Editing an antibody Fv against a Strongyloides transthyretin-like protein

The starting design was an antibody Fv set against a transthyretin-like family-containing protein from Strongyloides, possibly a single domain of it. Nothing was measured in a lab; every structure and outcome was a computed prediction. Numbering runs sequentially along each chain.

Target: MQSIGVRGILKCGNEPASNVHVKLIDEDRGPDSDDLLDSSYTDHDGKFQLSGHAYELTNIDVELHILHDCNNNGKTCQREWLIRIPEKYISQDREPKKFINLGTLNLEVELEQEDKECK

Starting design: VH: QVQLKESGPGLVAPSQSLSITCTVSGFSLTKYEVNWVRQPPEKGLEWLGMIRSSGSTRYNSALKSRLSITKDNSKSQVFLKMNSLQTDDTARYYCAMRHRVYPLEYWGQGTLVTVSA VL: NIMMTQSPSSLAVSAGEKVTMSCKSSQSFTFNIKLEAPIAWYQQKPGQSPKLLIYWVSKRDSGVPDRFTGSGSGTDFTLTINSVQTEDLAVYYCHQGLYSSTFGGGTKLEIK

A model of the two together, with the target as the first chain:
């Protein structure tokens, strides 16, 4: 039994980034689809908190996906932040011992490594 | 077992276009991403671009205007096209598999492309 | 794009010696101190395709001997081979990226 907890606050410039879809994914390197551990939308203050668990023999590979339109000018392809969660934050219990607090993230910033997700 | 194999033209004249096919097995292009990397003779590795499981692409900014990467998921094939070849585009061209946040774990053996008049 | 600068460009050592090689990036990769940089190291033996050794700065790929260690933070990263073996003759490349990526120029390791 393995679990993970992640929290933070999203902003777009000086404004909270509310209603942003955030997902916590267990990356399955086998043939199967990724397992969704948790999914939420940021609140009116841009806050999110996600947690989940999985039954696996090996350590889970956890990703936080943030798919947003901050400074995207109505384009159909959304900006994608994909963040790997280090293994040291994975607990060996059903409930996480601690949440990784990412603090405040300003989605206005263009990361060299960010991507676009087109439908 | 994961395998990637590049198939290209071998010899190409300057100013022409290059087309290389990467045929993959042991994994699905709907889950894994394929990257293209080239290596001129006796020189280093140069990343060219990638195609994600979703079909979205990214390119080396210095080469972006000349590159196109596409795929056919049902045929397990990824295609590299490069326009306006010059002699300094002579290199061994590799395709390599990646899964999202992981590095380029599996590589093909590469195919040599020589650009010569 | 982020540039990756490797040093030295080549070196020669005797078997059993310790080797350290450097990789420097033009900018930091982490915007949060709790996250790891997307740094990998590849080994390319003569006539072969590159082989993954290290990813996420310090994690060894499956089957990689423990004499290979990666370390670093910020813009400075190193690969260390604690006791070089004759089969370690290769060029070593550092690499950055999740989606767009950059290789360093390589460090050629020769065994005296």
């Amino acid at each position: 039994m393995q679990s993970i907890g992640v929290r933070g606050i999203l902003k777009c410039g000086n404004e909270p980034a509310s209603n942003v879809h955030v997902k916590l994914i267990d990356e399955d390197r086998g043939p199967d689809s990724d397992d969704l551990l948790d999914s939420s939308y940021t609140d009116h203050d841009g806050k999110f908190q996600l947690s989940g668990h999985a039954y696996e023999l090996t350590n889970i590979d956890v990703e936080l996906h943030i798919l947003h339109d901050c400074n995207n000018n109505g384009k159909t392809c959304q900006r994608e932040w994909l963040i790997r969660i280090p293994e040291k934050y994975i607990s060996q219990d059903r409930e996480p011992k601690k949440f990784i607090n990412l603090g405040t993230l300003n989605l206005e910033v263009e990361l060299e490594q960010e991507d676009k997700e087109c439908k | 077992q994961v395998q990637l194999k590049e198939s290209g033209p071998g010899l190409v004249a300057p100013s022409q276009s290059l087309s290389i096919t990467c045929t993959v097995s042991g994994f699905s292009l709907t889950k894994y991403e394929v990257n293209w990397v080239r290596q001129p003779p006796e020189k280093g590795l140069e990343w060219l671009g990638m195609i994600r499981s979703s079909g979205s692409t990214r390119y080396n900014s210095a080469l972006k205007s000349r590159l196109s990467i596409t795929k056919d998921n049902s045929k397990s094939q990824v295609f590299l096209k490069m326009n306006s070849l010059q002699t300094d585009d002579t290199a061994r061209y590799y395709c390599a598999m990646r899964h999202r946040v992981y590095p380029l774990e599996y590589w093909g053996q590469g195919t040599l492309v020589t650009v010569s008049a | 794009n982020i540039m990756m600068t490797q040093s030295p460009s080549s070196l020669a050592v005797s078997a059993g010696e310790k080797v350290t090689m450097s990789c420097k990036s033009s900018q930091s990769f982490t915007f949060n101190i709790k996250l790891e940089a997307p740094i990998a190291w590849y080994q390319q033996k003569p006539g072969q395709s590159p082989k993954l050794l290290i990813y996420w700065v310090s994690k060894r790929d499956s089957g990689v001997p423990d004499r290979f260690t990666g370390s670093g933070s910020g813009t400075d990263f190193t690969l260390t081979i604690n006791s070089v073996q004759t089969e370690d003759l290769a060029v070593y490349y550092c690499h950055q990226g999740l989606y767009s990526s950059t290789f360093g120029g390589g460090t050629k390791l020769e065994i005296k």

The heavy chain faced largely acidic surfaces, with CDR-H3 against target Glu27, Asp34 and Glu63, and CDR-H2 near target Asp115. The light chain's CDR-L1 lay over a hydrophobic patch that included target Trp81, Ile83 and Ile100.

1. Tyrosine in place of light Lys34, with isoleucine in place of light Leu35, scored far below the parent sequence. In CDR-L1, the lysine had rested on target Tyr89 and Ile100 and hydrogen-bonded to the Asn101 backbone, while the leucine met Ile83. No reliable pose emerged to show what replaced these contacts.

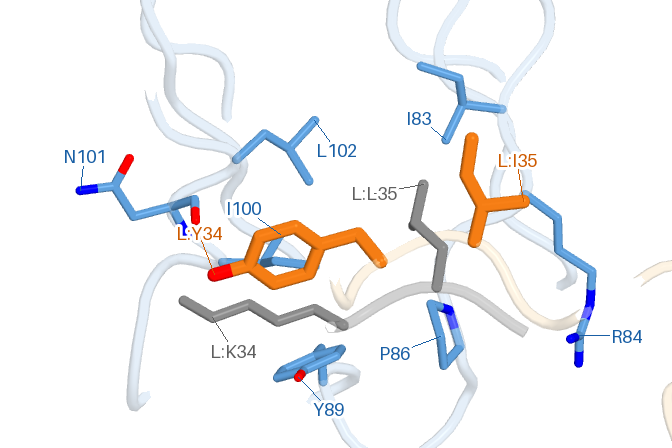
Light Tyr34 and Ile35 overlaid on the parent's pose near target Ile83, Tyr89 and Ile100, with old side chains gray, new ones orange and target residues blue. Throughout, dashed lines are the polar contacts of just the one model drawn; the text counts only contacts that most of the models share.

2. With phenylalanine in place of heavy Tyr32 and aspartate in place of heavy Glu105, predicted affinity was much lower. The tyrosine had hydrogen-bonded to the backbone of target Arg29 and Gly30, and the glutamate had paired with Arg29. Losing a hydroxyl and shortening an acid may have released this loop, though the pose was uncertain.

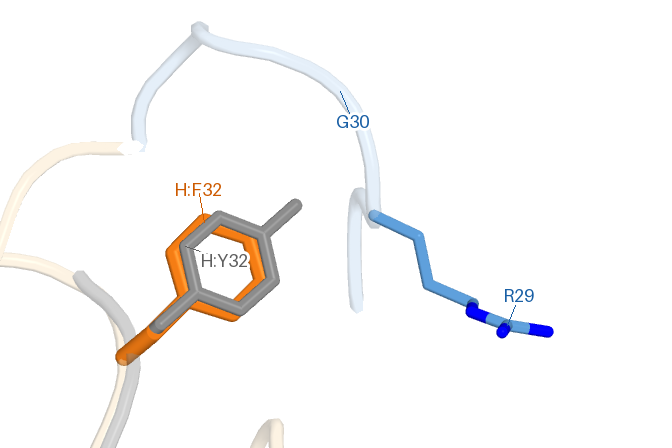
Heavy Phe32 overlaid on the parent's pose beside target Arg29 and Gly30.

3. Threonine in place of heavy Val101, tyrosine in place of light Lys34 and leucine in place of light Tyr99 underperformed in silico. The valine had lain against target Glu63 and Leu82, and light Tyr99 against Leu82 and Asp115. Without a dependable pose, the cause stayed open.

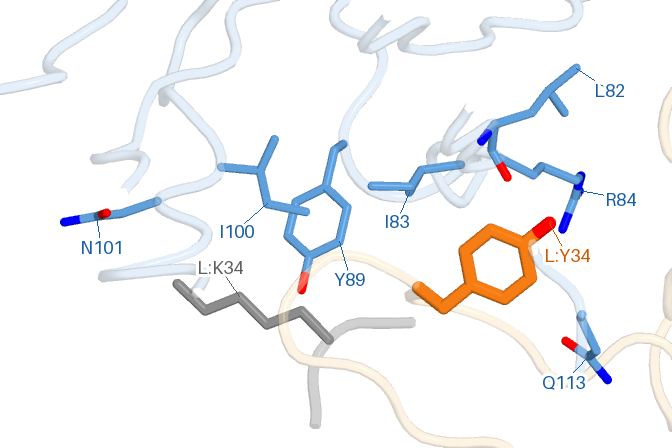
Light Tyr34 overlaid on the parent's pose near target Tyr89, Ile100 and Asn101.

4. Tyrosine in place of heavy Arg100 and threonine in place of light Ser100 made binding far less likely, by the model. The arginine had formed salt bridges with target Glu27, Asp34 and Glu63, whereas the serine only grazed Glu112. The variant could not be placed reliably, but removing a positive charge from that acidic cluster was the likelier cost.

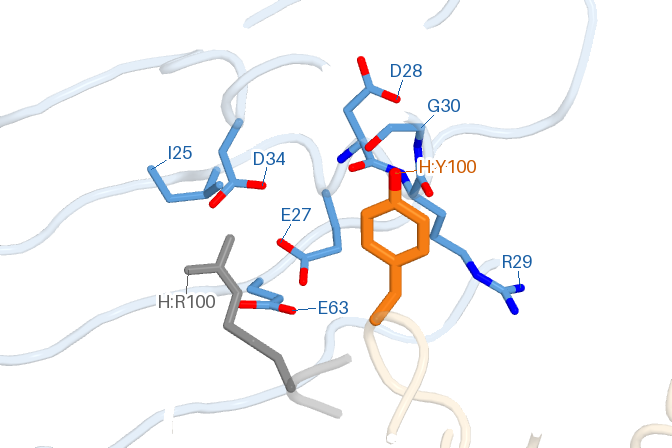
Heavy Tyr100 overlaid on the parent's pose among target Glu27, Asp34 and Glu63.

5. Lysine in place of light Phe29 and glycine in place of light Lys59 scored far below the parent sequence. The phenylalanine had merely brushed target Gln113. Light Lys59, in CDR-L2, had paired with target Glu87 despite the like charge of nearby Arg84. Glycine could not keep that bridge, though no trustworthy pose confirmed the cause.

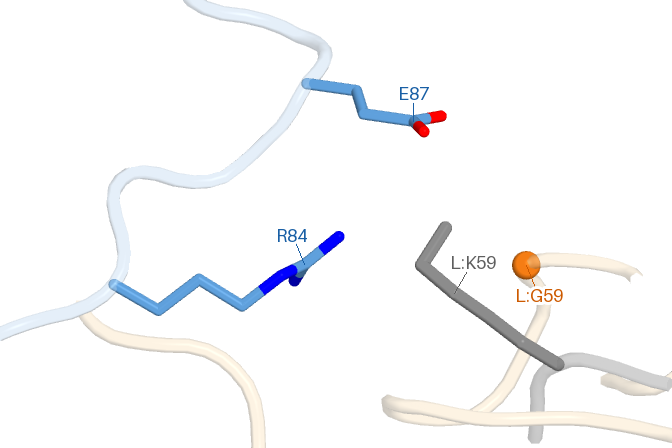
The edit to glycine at light 59, with target Arg84 and Glu87.

6. This round put leucine in place of heavy Glu105 and tryptophan in place of light Tyr99, and predicted affinity fell steeply. Leucine could not form the salt bridge to target Arg29, and the larger ring may have crowded Leu82 and Asp115. The pose was again unresolved.

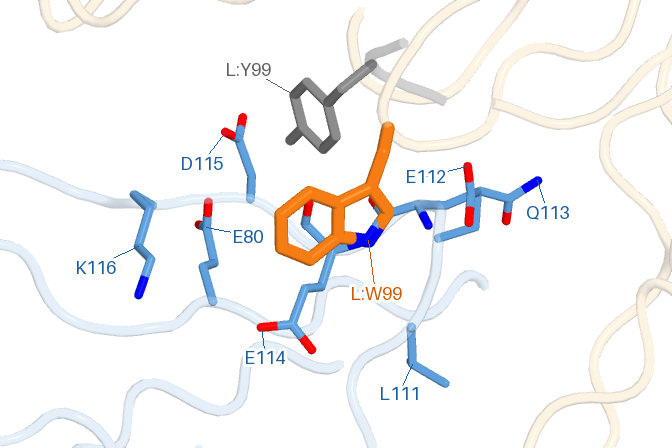
Light Trp99 overlaid on the parent's pose near target Leu111 through Lys116.

7. Tyrosine in place of heavy His99, threonine in place of heavy Val101 and serine in place of light Gly97 scored far above the parent sequence. The tyrosine kept the histidine's packing on target Glu27 without its hydrogen bond. Threonine, similar in shape to valine, stayed on target Leu82, reached Arg84 and added a hydrogen bond to Glu63, plausibly suiting this partly polar site. The serine only skimmed target Glu112 and Gln113. No edit was tested alone, and all three were carried forward.

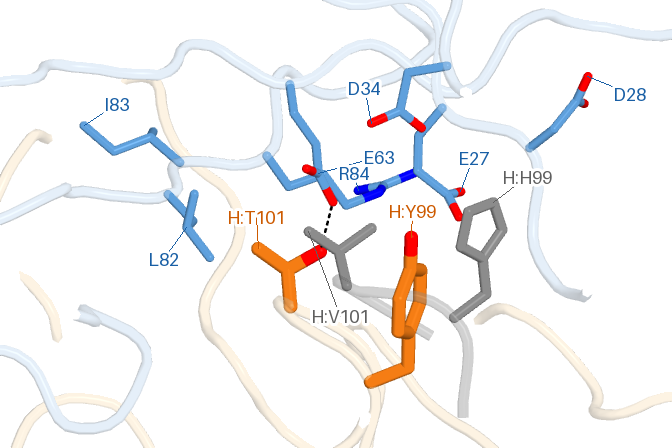
Heavy Tyr99 and Thr101 with target Glu27, Glu63, Leu82 and Arg84.

8. Serine in place of light Asn32, with tyrosine in place of light Lys34, underperformed badly in silico. The asparagine had hydrogen-bonded to the target Leu102 backbone and packed against Leu102 and Leu105; the shorter serine held no lasting contact. The tyrosine left target Tyr89 and Ile100 and scarcely reached Leu111, suggesting that CDR-L1 had lost its hold.

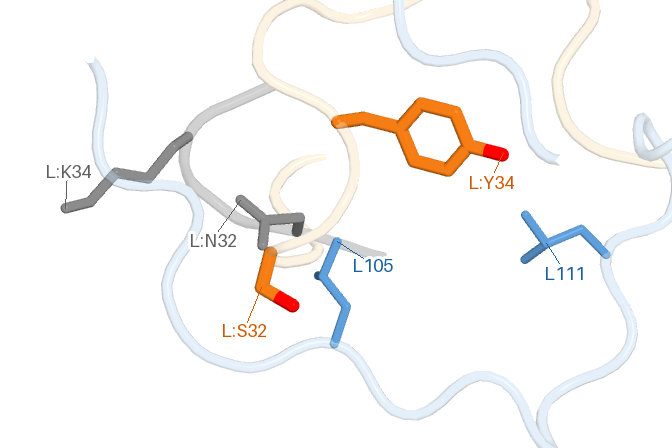
Light Ser32 and Tyr34 near target Leu105 and Leu111, with the old binder overlaid on the new pose.

9. Tyrosine in place of heavy Lys31, glutamate in place of light Asn32 and asparagine in place of light Leu98 gave much lower predicted affinity. The lysine had been peripheral, and the leucine had bonded to target Glu112 backbone to backbone. Glutamate could not donate a hydrogen bond to target Leu102 as asparagine could, but an uncertain pose left that explanation tentative.

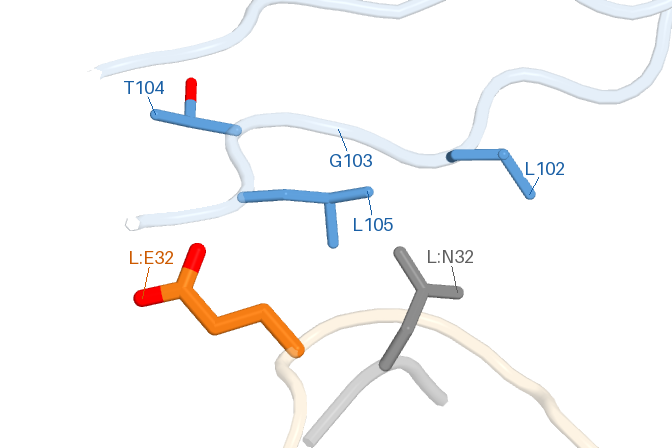
The edit to glutamate at light 32, with target Leu102 through Leu105.

10. With tyrosine in place of heavy Lys31, lysine in place of heavy Ser54 and tyrosine in place of light Asn32, the design was less likely to bind, by the model. Heavy Tyr31 settled on target Pro31. The new lysine paired with target Glu117 but gave up the serine's hydrogen bonds to Asp115, and light Tyr32 lost hold of target Leu102. Those losses apparently outweighed the gains.

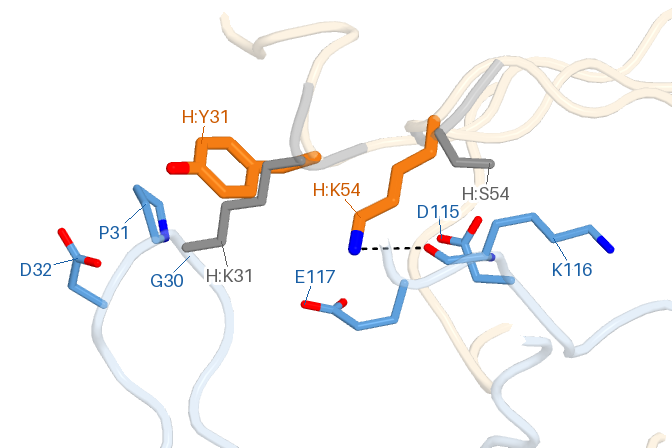
Heavy Tyr31 and Lys54 with target Pro31, Asp115 and Glu117.

11. Tryptophan in place of heavy Glu33 and tyrosine in place of light Lys34 outperformed the parent sequence in silico. The glutamate in CDR-H1 had sat near the like charge of target Asp115. Tryptophan hydrogen-bonded to that aspartate and packed against it, Leu82 and Gln113. The tyrosine moved from the lysine's site to target Leu111 and Gln113, bonding to the latter's backbone. Since it had appeared in three losing variants, relief of the repulsion seemed the likelier benefit, though this was not isolated. Both edits were carried forward.

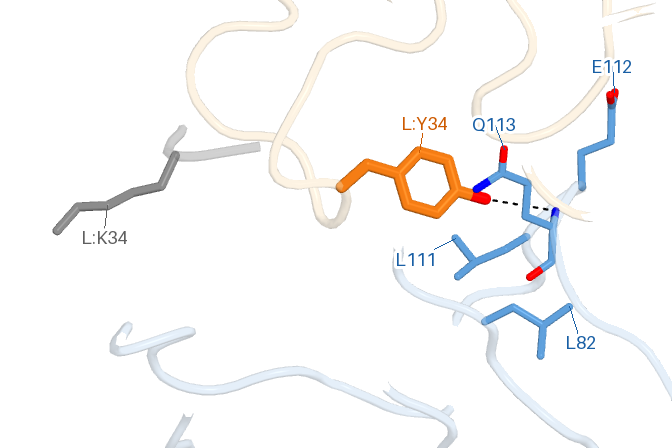
Light Tyr34 near target Leu111 and Gln113, with the old binder overlaid on the new pose.

12. Glycine in place of heavy Tyr102 and glutamine in place of light Leu98 scored level with the parent sequence, which was kept. By now the tyrosine only grazed target Arg29, Asp61 and Arg84, so glycine had little to lose. Glutamine retained the main-chain hydrogen bond to target Glu112.

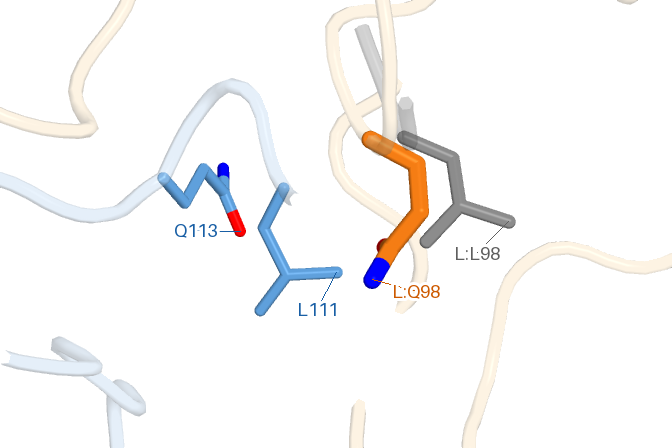
Light Gln98 beside target Leu111 and Gln113.

13. Tyrosine in place of heavy Arg98, methionine in place of heavy Glu105 and histidine in place of light Ser101 sharply lowered predicted affinity. The arginine's salt bridge to target Glu112 gave way to a hydrogen bond with Gln113, and the histidine lost the serine's bonds to Glu112. Methionine packed on target Arg29 without pairing with its charge. Both charged sites had probably lost suitable partners.

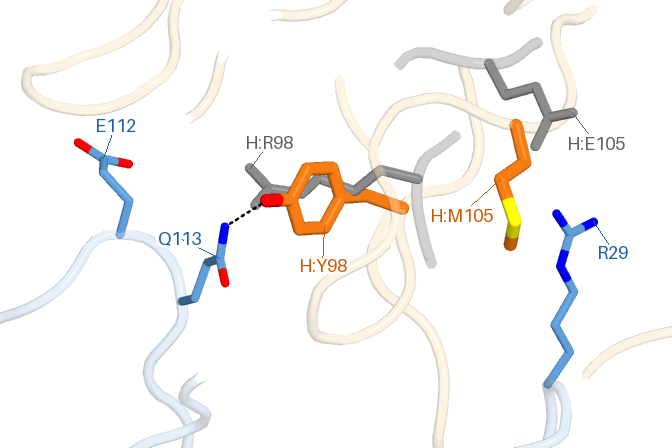
Heavy Tyr98 and Met105 with target Arg29, Glu112 and Gln113.

14. Proline in place of light Ile33 and leucine in place of light Tyr99 left predicted affinity about unchanged, and neither was kept. Proline still covered target Trp81 and Leu111, though not Val109. Leucine lost the tyrosine's packing on target Val109 and Leu111 but preserved its backbone bond to Glu112, which may have mattered more.

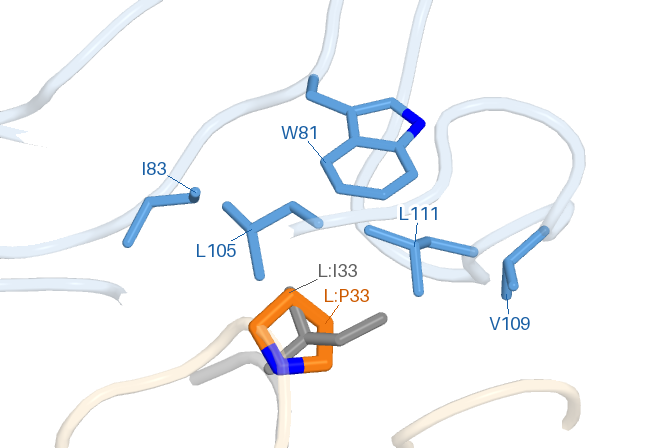
Light Pro33 with target Trp81, Val109 and Leu111.

15. Isoleucine in place of heavy Tyr102 and phenylalanine in place of light Tyr34 performed on a par in silico, so the parent sequence stayed. Heavy 102 remained marginal. Phenylalanine still lay on target Gln113 but lost the backbone bond and the Leu111 contact, suggesting that the hydroxyl was dispensable.

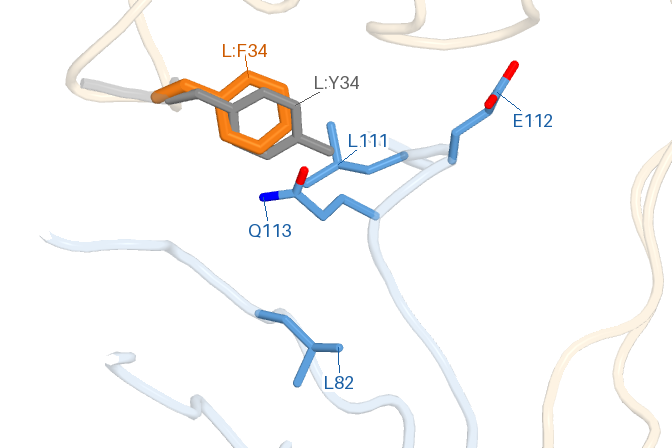
Light Phe34 near target Leu111 and Gln113.

16. Threonine in place of heavy Ser54, with isoleucine in place of light Tyr99, scored below the parent sequence. Threonine kept the side-chain bond to target Asp115 but lost the backbone bond and the packing on Lys116. Isoleucine shed the same packing as leucine had in round 14 without evident cost, which cast suspicion on the threonine.

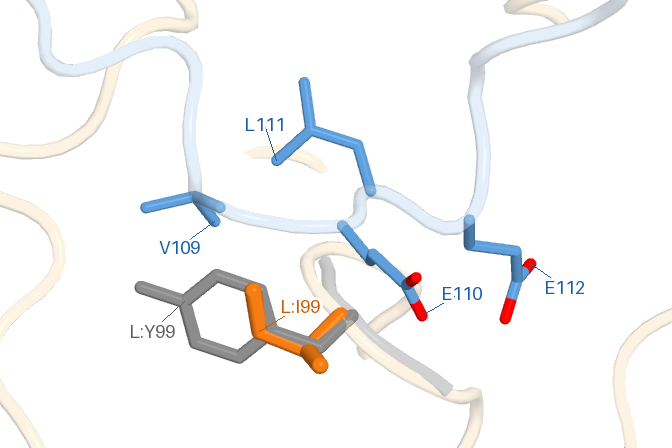
Light Ile99 beside target Val109 through Glu112.

17. Asparagine in place of heavy Ser56 and lysine in place of light Ser101 left the design much less likely to bind, by the model. Heavy 56 hardly reached target Asp115 either way. The lysine traded the serine's hydrogen bonds to target Glu112 for a salt bridge, while heavy Met50 lost its packing there. The long side chain may have disrupted a close fit despite its complementary charge.

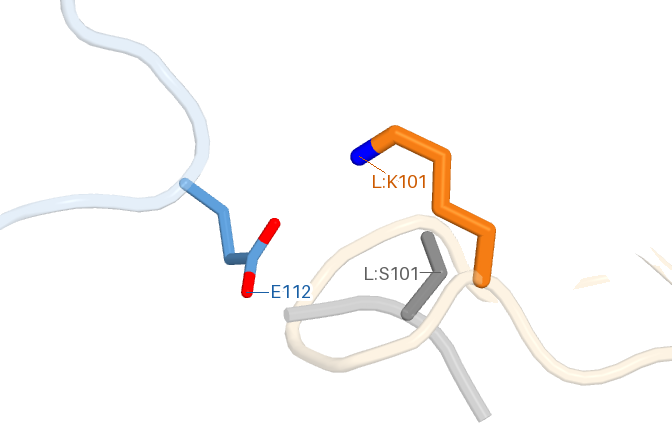
Light Lys101 with target Glu112.

The best design came from round 11. It carried heavy Trp33, Tyr99 and Thr101 and light Tyr34 and Ser97, scored far above the start, and had a confidently predicted interface.

Final design: VH: QVQLKESGPGLVAPSQSLSITCTVSGFSLTKYWVNWVRQPPEKGLEWLGMIRSSGSTRYNSALKSRLSITKDNSKSQVFLKMNSLQTDDTARYYCAMRYRTYPLEYWGQGTLVTVSA VL: NIMMTQSPSSLAVSAGEKVTMSCKSSQSFTFNIYLEAPIAWYQQKPGQSPKLLIYWVSKRDSGVPDRFTGSGSGTDFTLTINSVQTEDLAVYYCHQSLYSSTFGGGTKLEIK

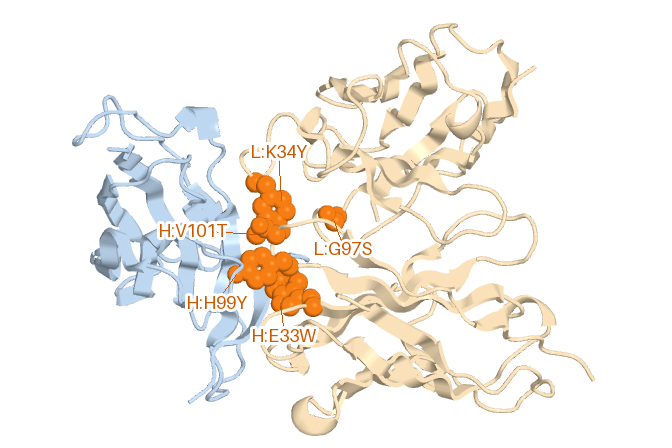
The final complex, with the target pale blue, the binder pale orange and side chains that differ from the start as orange spheres.

Although edits always came in groups, the predictions favored closely matched partners for the target's charges. These were arginine at heavy 100 for target Glu27, Asp34 and Glu63, glutamate at heavy 105 for target Arg29, and arginine at heavy 98 with a small serine at light 101 for target Glu112. Target Asp115 was best met by tryptophan at heavy 33 and serine at heavy 54. Tyrosine at heavy 99 and threonine at heavy 101 combined packing with hydrogen bonds to target Glu27 and Glu63, while nonpolar or aromatic side chains at light 33 to 35 covered the hydrophobic surface around target Trp81, Ile100 and Leu111. Heavy 102 and light 98 tolerated the changes tried in the final pose. The predictions argued against an acid beside target Asp115, removing the salt bridges above, enlarging either serine, or replacing light Asn32.